# Side chain changes in a minibinder against HPr

A leucine juts from a short helix on the phosphocarrier protein HPr from Paenibacillus. Together with an isoleucine and a second leucine, it forms a greasy patch bordered by polar and charged residues. An 88-residue minibinder is modelled against this site. Every structure and outcome here is computed, and none comes from a binding measurement.

Target sequence: MQKTFKITSEDGIHARPATALVNTANKFKSEVFAESGGRKVTMKSILGVLSFGLEPGDTITFLASGEDEAEVMAALEDIMVKEGLGDLHE

Starting binder: GEVRYLTFKTRVRSIPVVLIESKNKDGETIYVVYEYDEKKGRPEKEPSSKIFKIGDDYYAYNFSDEYGKPEVRVKVKIEGTSLTVVPE

Computed backbone of the complex, before any changes:
């Protein structure tokens, strides 16, 4: 299962919202990856998420695979929207 | 322990970080990673990560993560003063 977001935050996904995403991803059993610009890293690592260096207008795709993939994807989307980090793309 | 000043290199940003050499509960050497707050002139209060050497490679875990869970770690590279994440 995957969903792509367009970054709207001027600060991208900086340390505090990155921590929220990572902590949430770690609550679920599914594998969760993020992909942007040909780079793929686990969403369960704070340094991994920070390594993208996202700016407004960039896209990031979350890829969840496992028994709770729909649940983790919904939780990550909630953070992305409520924290004003980005909007669902397409 | 030893203190190292590095730059965490992302796609478009360079983030100053401080690595502090420490020991985990098993006595193994780790490097605790703090972001450096340039506005306050000091490291952030909370560490973000810890780095271990596994074989010839370096791996970073979130500071609170248990060592040995490969699904939650990322491979990193330290070259001179640069710290980078090696993508999947």
């Amino acid at each position: 299962m995957q969903k792509t977001f367009k970054i709207t935050s001027e600060d991208g996904i900086h340390a505090r919202p990155a921590t929220a995403l990572v902590n949430t991803a770690n609550k679920f059993k599914s594998e969760v990856f993020a992909e942007s610009g040909g780079r793929k890293v686990t969403m369960k690592s704070i340094l991994g998420v920070l390594s993208f260096g996202l700016e407004p207008g960039d896209t990031i795709t979350f890829l969840a695979s496992g028994e709770d993939e729909a649940e983790v994807m919904a939780a990550l989307e909630d953070i992305m929207v409520k924290e004003g980090l980005g909007d669902l793309h397409e | 322990g030893e203190v190292r000043y590095l730059t965490f290199k992302t796609r478009v940003r360079s983030i100053p970080v401080v690595l502090i050499e420490s020991k985990n509960k098993d006595g193994e050497t780790i490097y605790v990673v703090y972001e450096y707050d340039e506005k306050k002139g000091r490291p952030e209060k909370e560490p973000s990560s810890k780095i271990f050497k596994i074989g010839d490679d370096y791996y970073a875990y979130n500071f609170s993560d248990e060592y040995g869970k490969p699904e939650v770690r990322v491979k990193v590279k330290i070259e001179g003063t640069s710290l980078t994440v090696v993508p999947e």

That leucine is the target's Leu47, and the binder initially meets it with Phe8, Ser49 and Val85. Each mutant below is compared with the parent, the best design so far, and its changes carry forward only if it becomes the new parent. All changes are in the binder.

1. E88Q gives a poorer predicted binder. The parent's terminal Glu88 rests against target Phe33 and Lys40 and shares a backbone hydrogen bond with the lysine. With glutamine, the binder has no reliable placement. Since the backbone is chemically unchanged, the loss of negative charge near the lysine may be responsible.

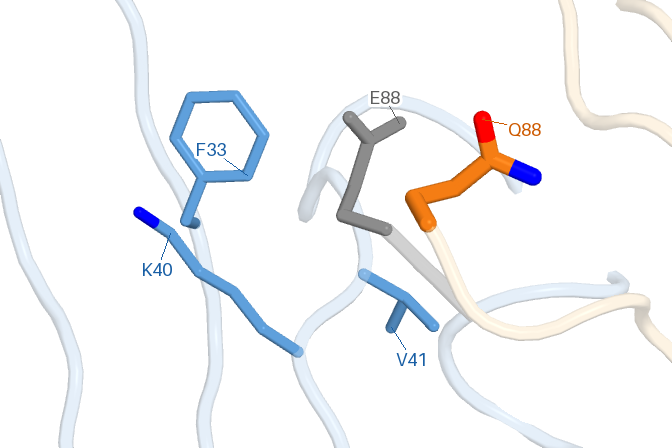
E88Q on the parent's pose near target Phe33 and Lys40, with the old side chain gray, the new one orange and target residues blue. Throughout, dashed lines are the polar contacts of just the one model drawn; only those that persist from model to model count as bonds in the text.

2. V12H/R13F/E88D is about level with the parent as a predicted binder. His12 adds a hydrogen bond to target Glu55 and Phe13 settles against target Gly53, but Asp88 makes no lasting contact. The binder's Arg11 and Val85 also lose hydrogen bonds, so gains and losses may cancel.

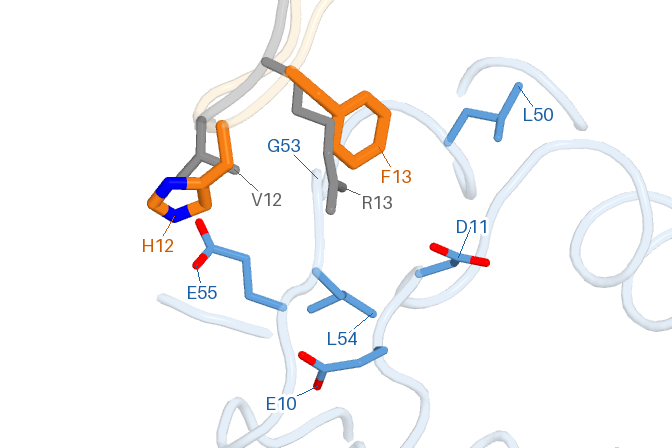
V12H and R13F beside target Gly53 and Glu55.

3. V85S makes a far poorer predicted binder. Valine lies against Leu47, Gly48 and Ser51 on the target helix, while its backbone hydrogen-bonds to target Arg39. The mutant's pose is uncertain, but serine is probably too small and polar to cover that surface.

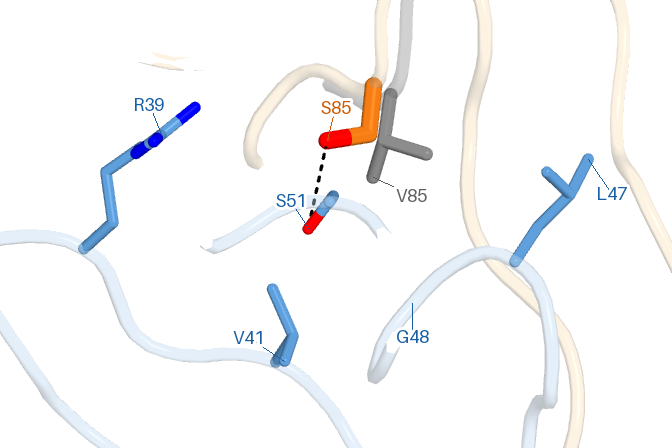
V85S with target Arg39, Leu47, Gly48 and Ser51.

4. With T10K/V12L/N62Q, the design is a much poorer predicted binder. In the parent, Thr10 touches target Ser51, Val12 touches target Gly53 and Glu55, and Asn62 hydrogen-bonds to the backbone of target Lys44 and Ile46. Glutamine may be too long for those bonds, though three changes and no dependable pose leave the cause open.

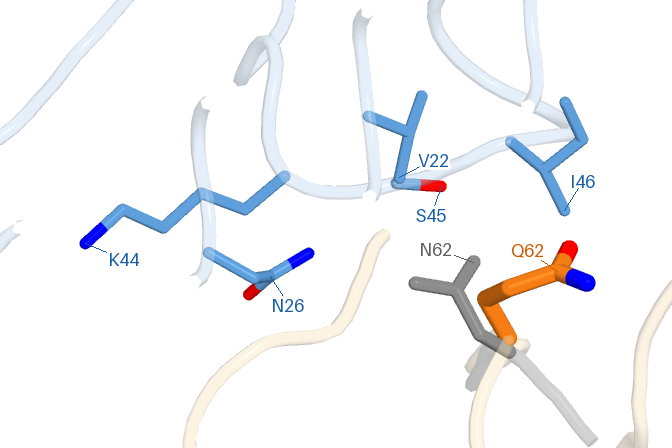
N62Q on the parent's pose, near target Lys44 and Ile46.

5. R11N/E35R/E71I is a far poorer predicted binder. It removes Arg11's salt bridge to target Asp58, reverses a charge at the fringe of target Leu50, and replaces a residue whose backbone bonds to target Thr42. No clear pose emerges. Short, neutral asparagine cannot supply that salt bridge, which is one plausible cost.

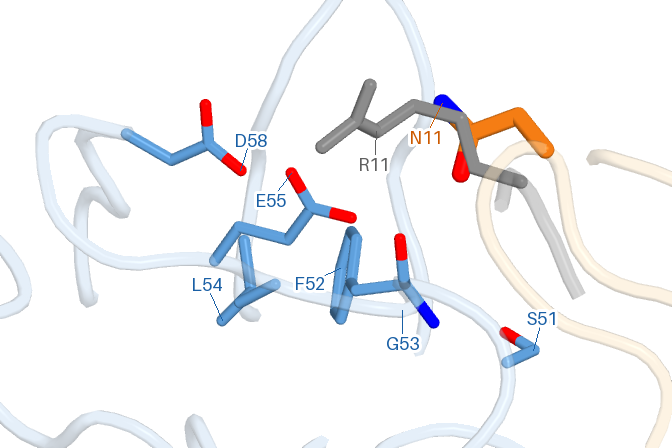
R11N on the parent's pose, near target Ser51, Gly53 and Asp58.

6. T10D/V12D/V72A yields a poorer predicted binder. The original residues lean on target Ser51, on Gly53 and Glu55, and on Lys44, respectively, and their replacements cannot be placed with confidence. Two new carboxylates near the target's acidic Glu55 may be repelled.

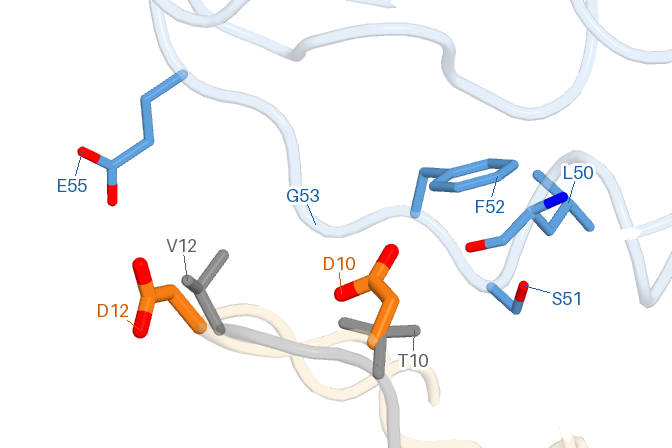
T10D and V12D near target Ser51, Gly53 and Glu55.

7. The pair N62L/V85I produces a much poorer predicted binder. Leucine has no amide to reproduce Asn62's bonds to the target backbone, and isoleucine adds bulk where Val85 meets the target helix. Either could explain why the complex is left unresolved.

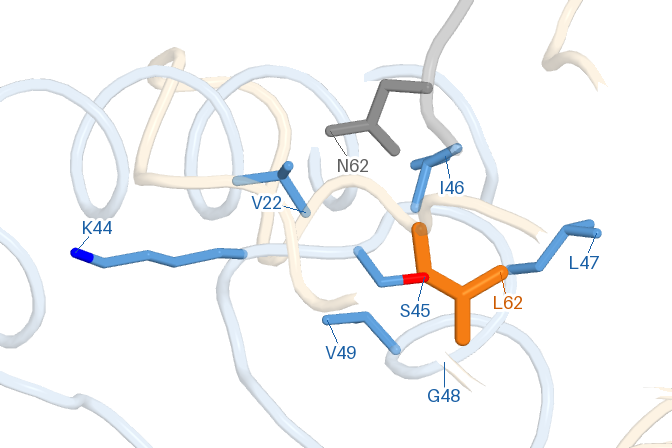
N62L on the parent's pose, beside target Lys44, Ser45 and Ile46.

8. F8V/V85I/E88Q is also a far poorer predicted binder. Phe8 spans target Leu47, Leu50 and Ser51, a reach that valine lacks. The pose is uncertain, and since E88Q alone costs less, the changes facing the helix probably add to the damage.

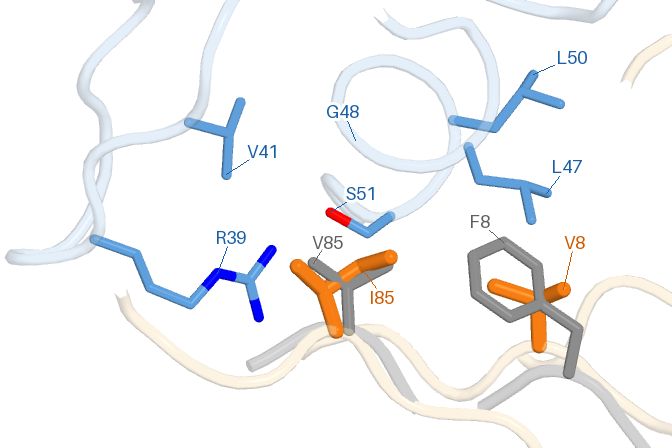
V85I and F8V with target Leu47, Leu50 and Ser51.

9. N62T/E71D leaves the design a much poorer predicted binder. Its contacts cannot be read reliably. The parent's Glu71 bonds to target Thr42 through its backbone, which aspartate retains, so suspicion leans toward losing the Asn62 amide, though neither change is tested alone.

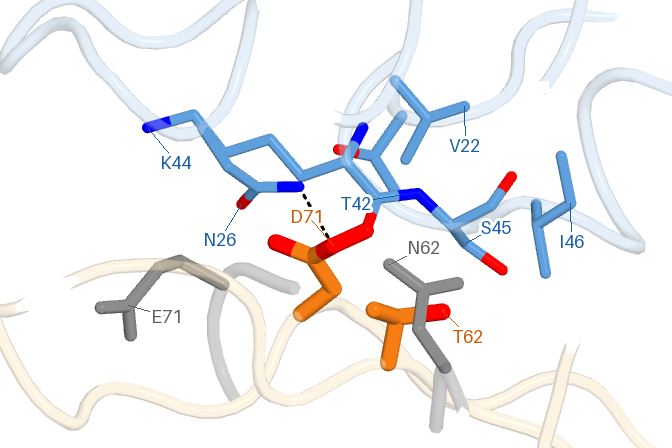
N62T and E71D near target Thr42, Lys44 and Ile46.

10. S49R/D65N results in a far poorer predicted binder. Little Ser49 sits directly against target Leu47, whereas Asp65 only grazes target Lys44. There is no trustworthy new pose, but a long, charged arginine seems an awkward fit against the leucine.

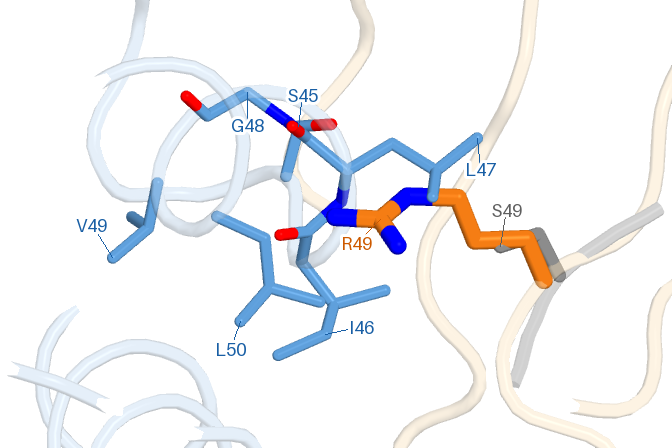
S49R on the parent's pose, beside target Ile46, Leu47 and Leu50.

11. R13Y makes neither a better nor a poorer predicted binder. Arginine skims target Glu10, Asp11 and Glu55, while tyrosine rests on target Gly53. The binder's Val85 also slips away from target Gly48. As in mutant 2, an aromatic ring here finds a contact without an evident net benefit.

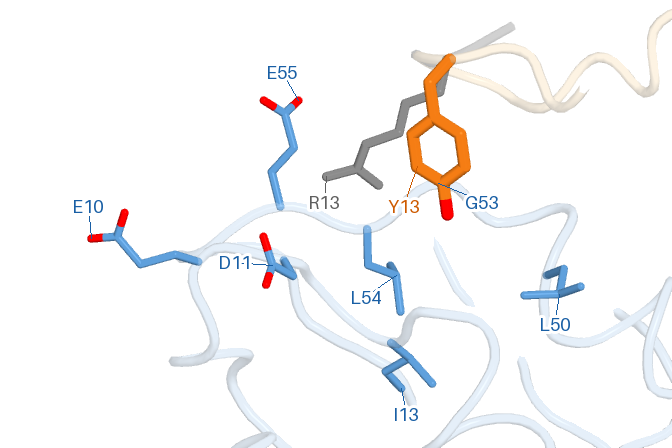
R13Y among target Glu10, Asp11, Gly53 and Glu55.

12. V12R/V72N is a better predicted binder and becomes the parent. Arg12 keeps valine's contact with target Glu55 and adds a salt bridge to target Asp58. Asn72 stays against target Lys44 and gains a hydrogen bond to target Asn26. Both changes put polar groups beside polar partners, which seems to outweigh the lost bond between the binder's Arg11 and target Gly53.

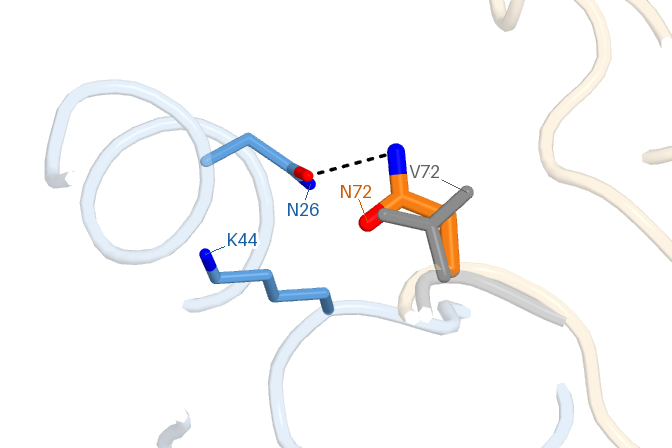
V72N with target Asn26 and Lys44.

13. S48L gives a better predicted binder and is carried forward. Serine hardly reaches target Ile46, but leucine lies across target Leu47 and Leu50, and the binder's Ala60 now meets Leu47 too. Burying more of the greasy patch is the likely benefit, even though the binder's Glu71 loses its bond to target Thr42.

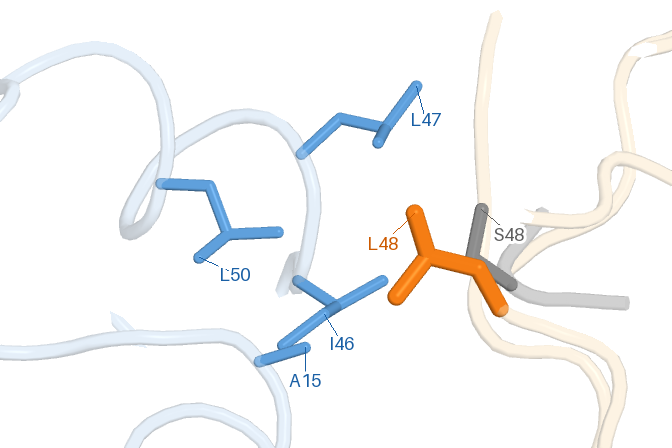
S48L beside target Ile46, Leu47 and Leu50.

14. With F8L/L48I/P87W, the result is a poorer predicted binder. Trp87 extends proline's contact with target Arg39 to Val41, Ser51 and Phe52. However, Leu8 and Ile48 only brush the target leucines that their predecessors covered, and the binder's Ala60, Val74 and Val85 each lose a contact. Added bulk at the edge apparently fails to make up for a looser center.

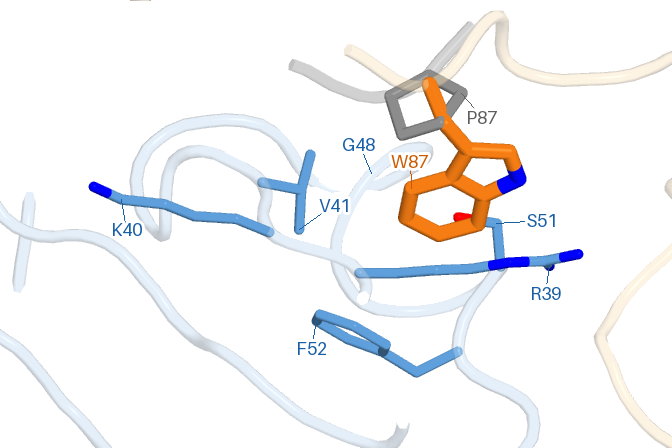
P87W with target Arg39, Val41, Ser51 and Phe52.

15. F8V/N62D makes a poorer predicted binder. Asp62 still hydrogen-bonds to target Lys44 and Ile46, and the neighboring Phe63 gains contacts. Val8, though, scarcely reaches target Leu47, and the binder's Arg11 loses its backbone bond to target Ser51. Thinner coverage of the helix is a reasonable explanation.

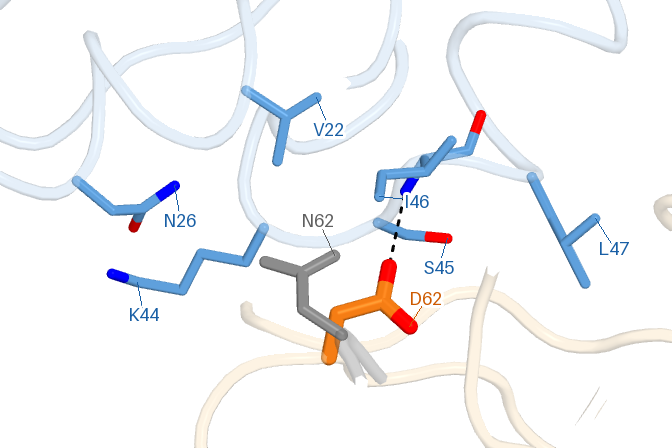
N62D near target Asn26, Lys44 and Ile46.

16. R12F/E71V/V76R is a much poorer predicted binder. Phenylalanine cannot keep Arg12's salt bridge to target Asp58, and the mutant finds no convincing pose. Glu71 and Val76 have little or no target contact in the parent, so any effect of replacing them is hard to judge.

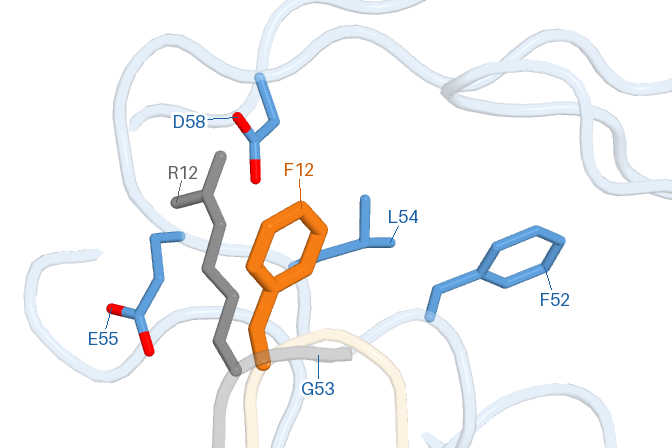
R12F on the parent's pose, near target Glu55 and Asp58.

17. F8L/R13D/E71M is a far better predicted binder and takes over as parent. Leu8 keeps only target Leu50 of phenylalanine's partners, Asp13 gives up the salt bridge that the parent's Arg13 makes to target Glu55, and Met71 has no consistent contact. Elsewhere, the binder's Thr10 reaches target Leu50 and its Phe63 settles onto target Val22 and Asn26, while Asn62, Val85 and Glu88 each lose a contact. The binder may be seated more favorably, but the contacts do not explain so large a gain, and no single change can take the credit.

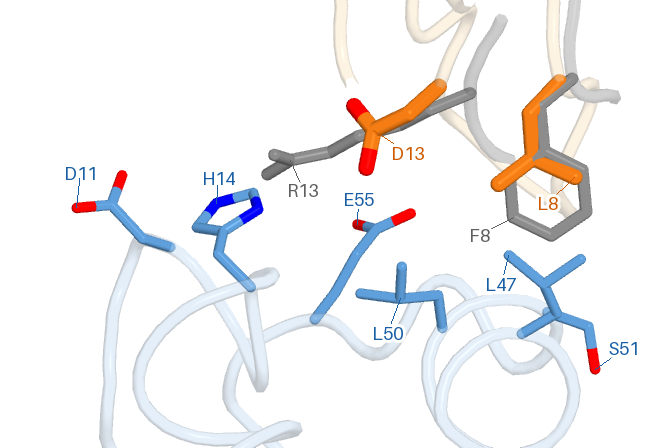
F8L and R13D with target Asp11, Leu47, Leu50 and Glu55.

18. R12T/V74A gives a far poorer predicted binder. Thr12 still touches target Glu55 and adds a bond to the backbone of target Gly53, but brings no positive charge. Ala74 nearly loses valine's contact with target Ser45, and the binder's Phe63 leaves target Lys44. Lost charge, lost packing or both may outweigh the contacts that the binder's Val85 and Glu88 regain.

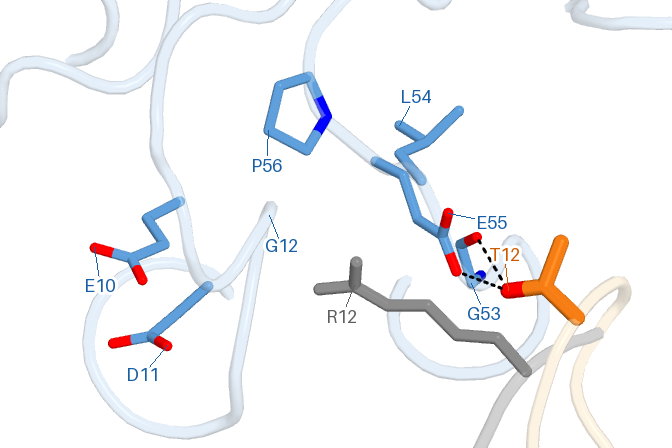
R12T beside target Gly53 and Glu55.

19. P87T turns the parent into a much poorer predicted binder. Threonine keeps proline's contact with target Arg39 and adds Val41, yet the binder's Phe63 comes away from target Val22, Asn26 and Lys44. Proline's rigid ring may help hold the binder in an orientation that lets Phe63 make those contacts.

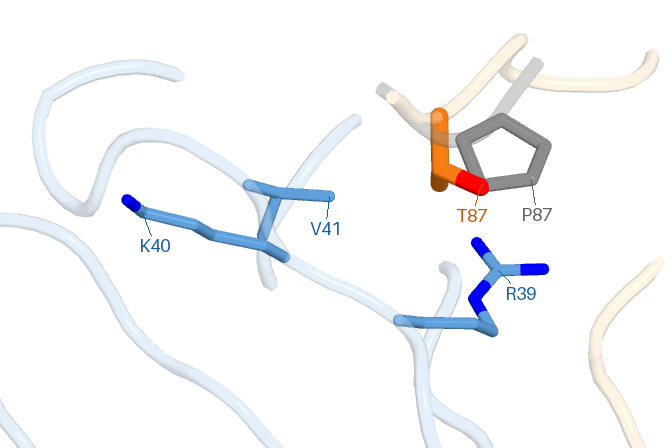
P87T with target Arg39, Lys40 and Val41.

The best design of the series is mutant 17. It carries F8L/V12R/R13D/S48L/E71M/V72N and is a far better predicted binder than the start, with a confidently modelled interface.

Final binder: GEVRYLTLKTRRDSIPVVLIESKNKDGETIYVVYEYDEKKGRPEKEPLSKIFKIGDDYYAYNFSDEYGKPMNRVKVKIEGTSLTVVPE

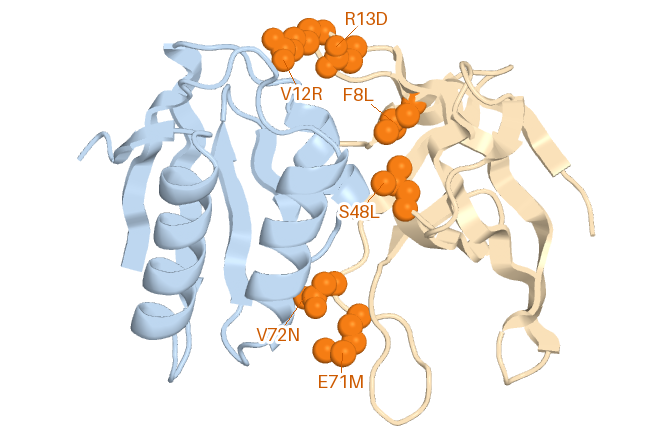
The final complex, with the target pale blue, the binder pale orange and side chains that differ from the start as orange spheres.

So what does HPr want from a binder? At the center, the predictions favor close, nonpolar cover for target Ile46, Leu47 and Leu50. The binder's Leu48 and Val85 have the clearest support, since each outperforms serine in a single change. Small Ser49 and Ala60 fit alongside them. Position 8 accommodates phenylalanine or, in some combinations, leucine, while both mutants with valine there fare worse.

Around that patch, the favored design puts a positive Arg11 and Arg12 by target Asp58 and Glu55, Asn62 against the backbone of target Ile46, and Asn72 and Val74 on the target's Lys44 and Ser45 loop. Most of this evidence comes from combined changes. The binder's Phe63 covers the target helix bearing Val22 and Asn26, and its Pro87 sits by target Arg39, where both mutants lacking proline are poorer predicted binders.

The predictions argue against small polar residues at binder positions 48 and 85 and against neutralizing Glu88. More tentatively, they disfavor a bulky charge at 49, acidic residues at 10 and 12, and replacing Asn62. They also favor judging the interface as a whole, because a new contact at the changed residue often comes with a loss somewhere else.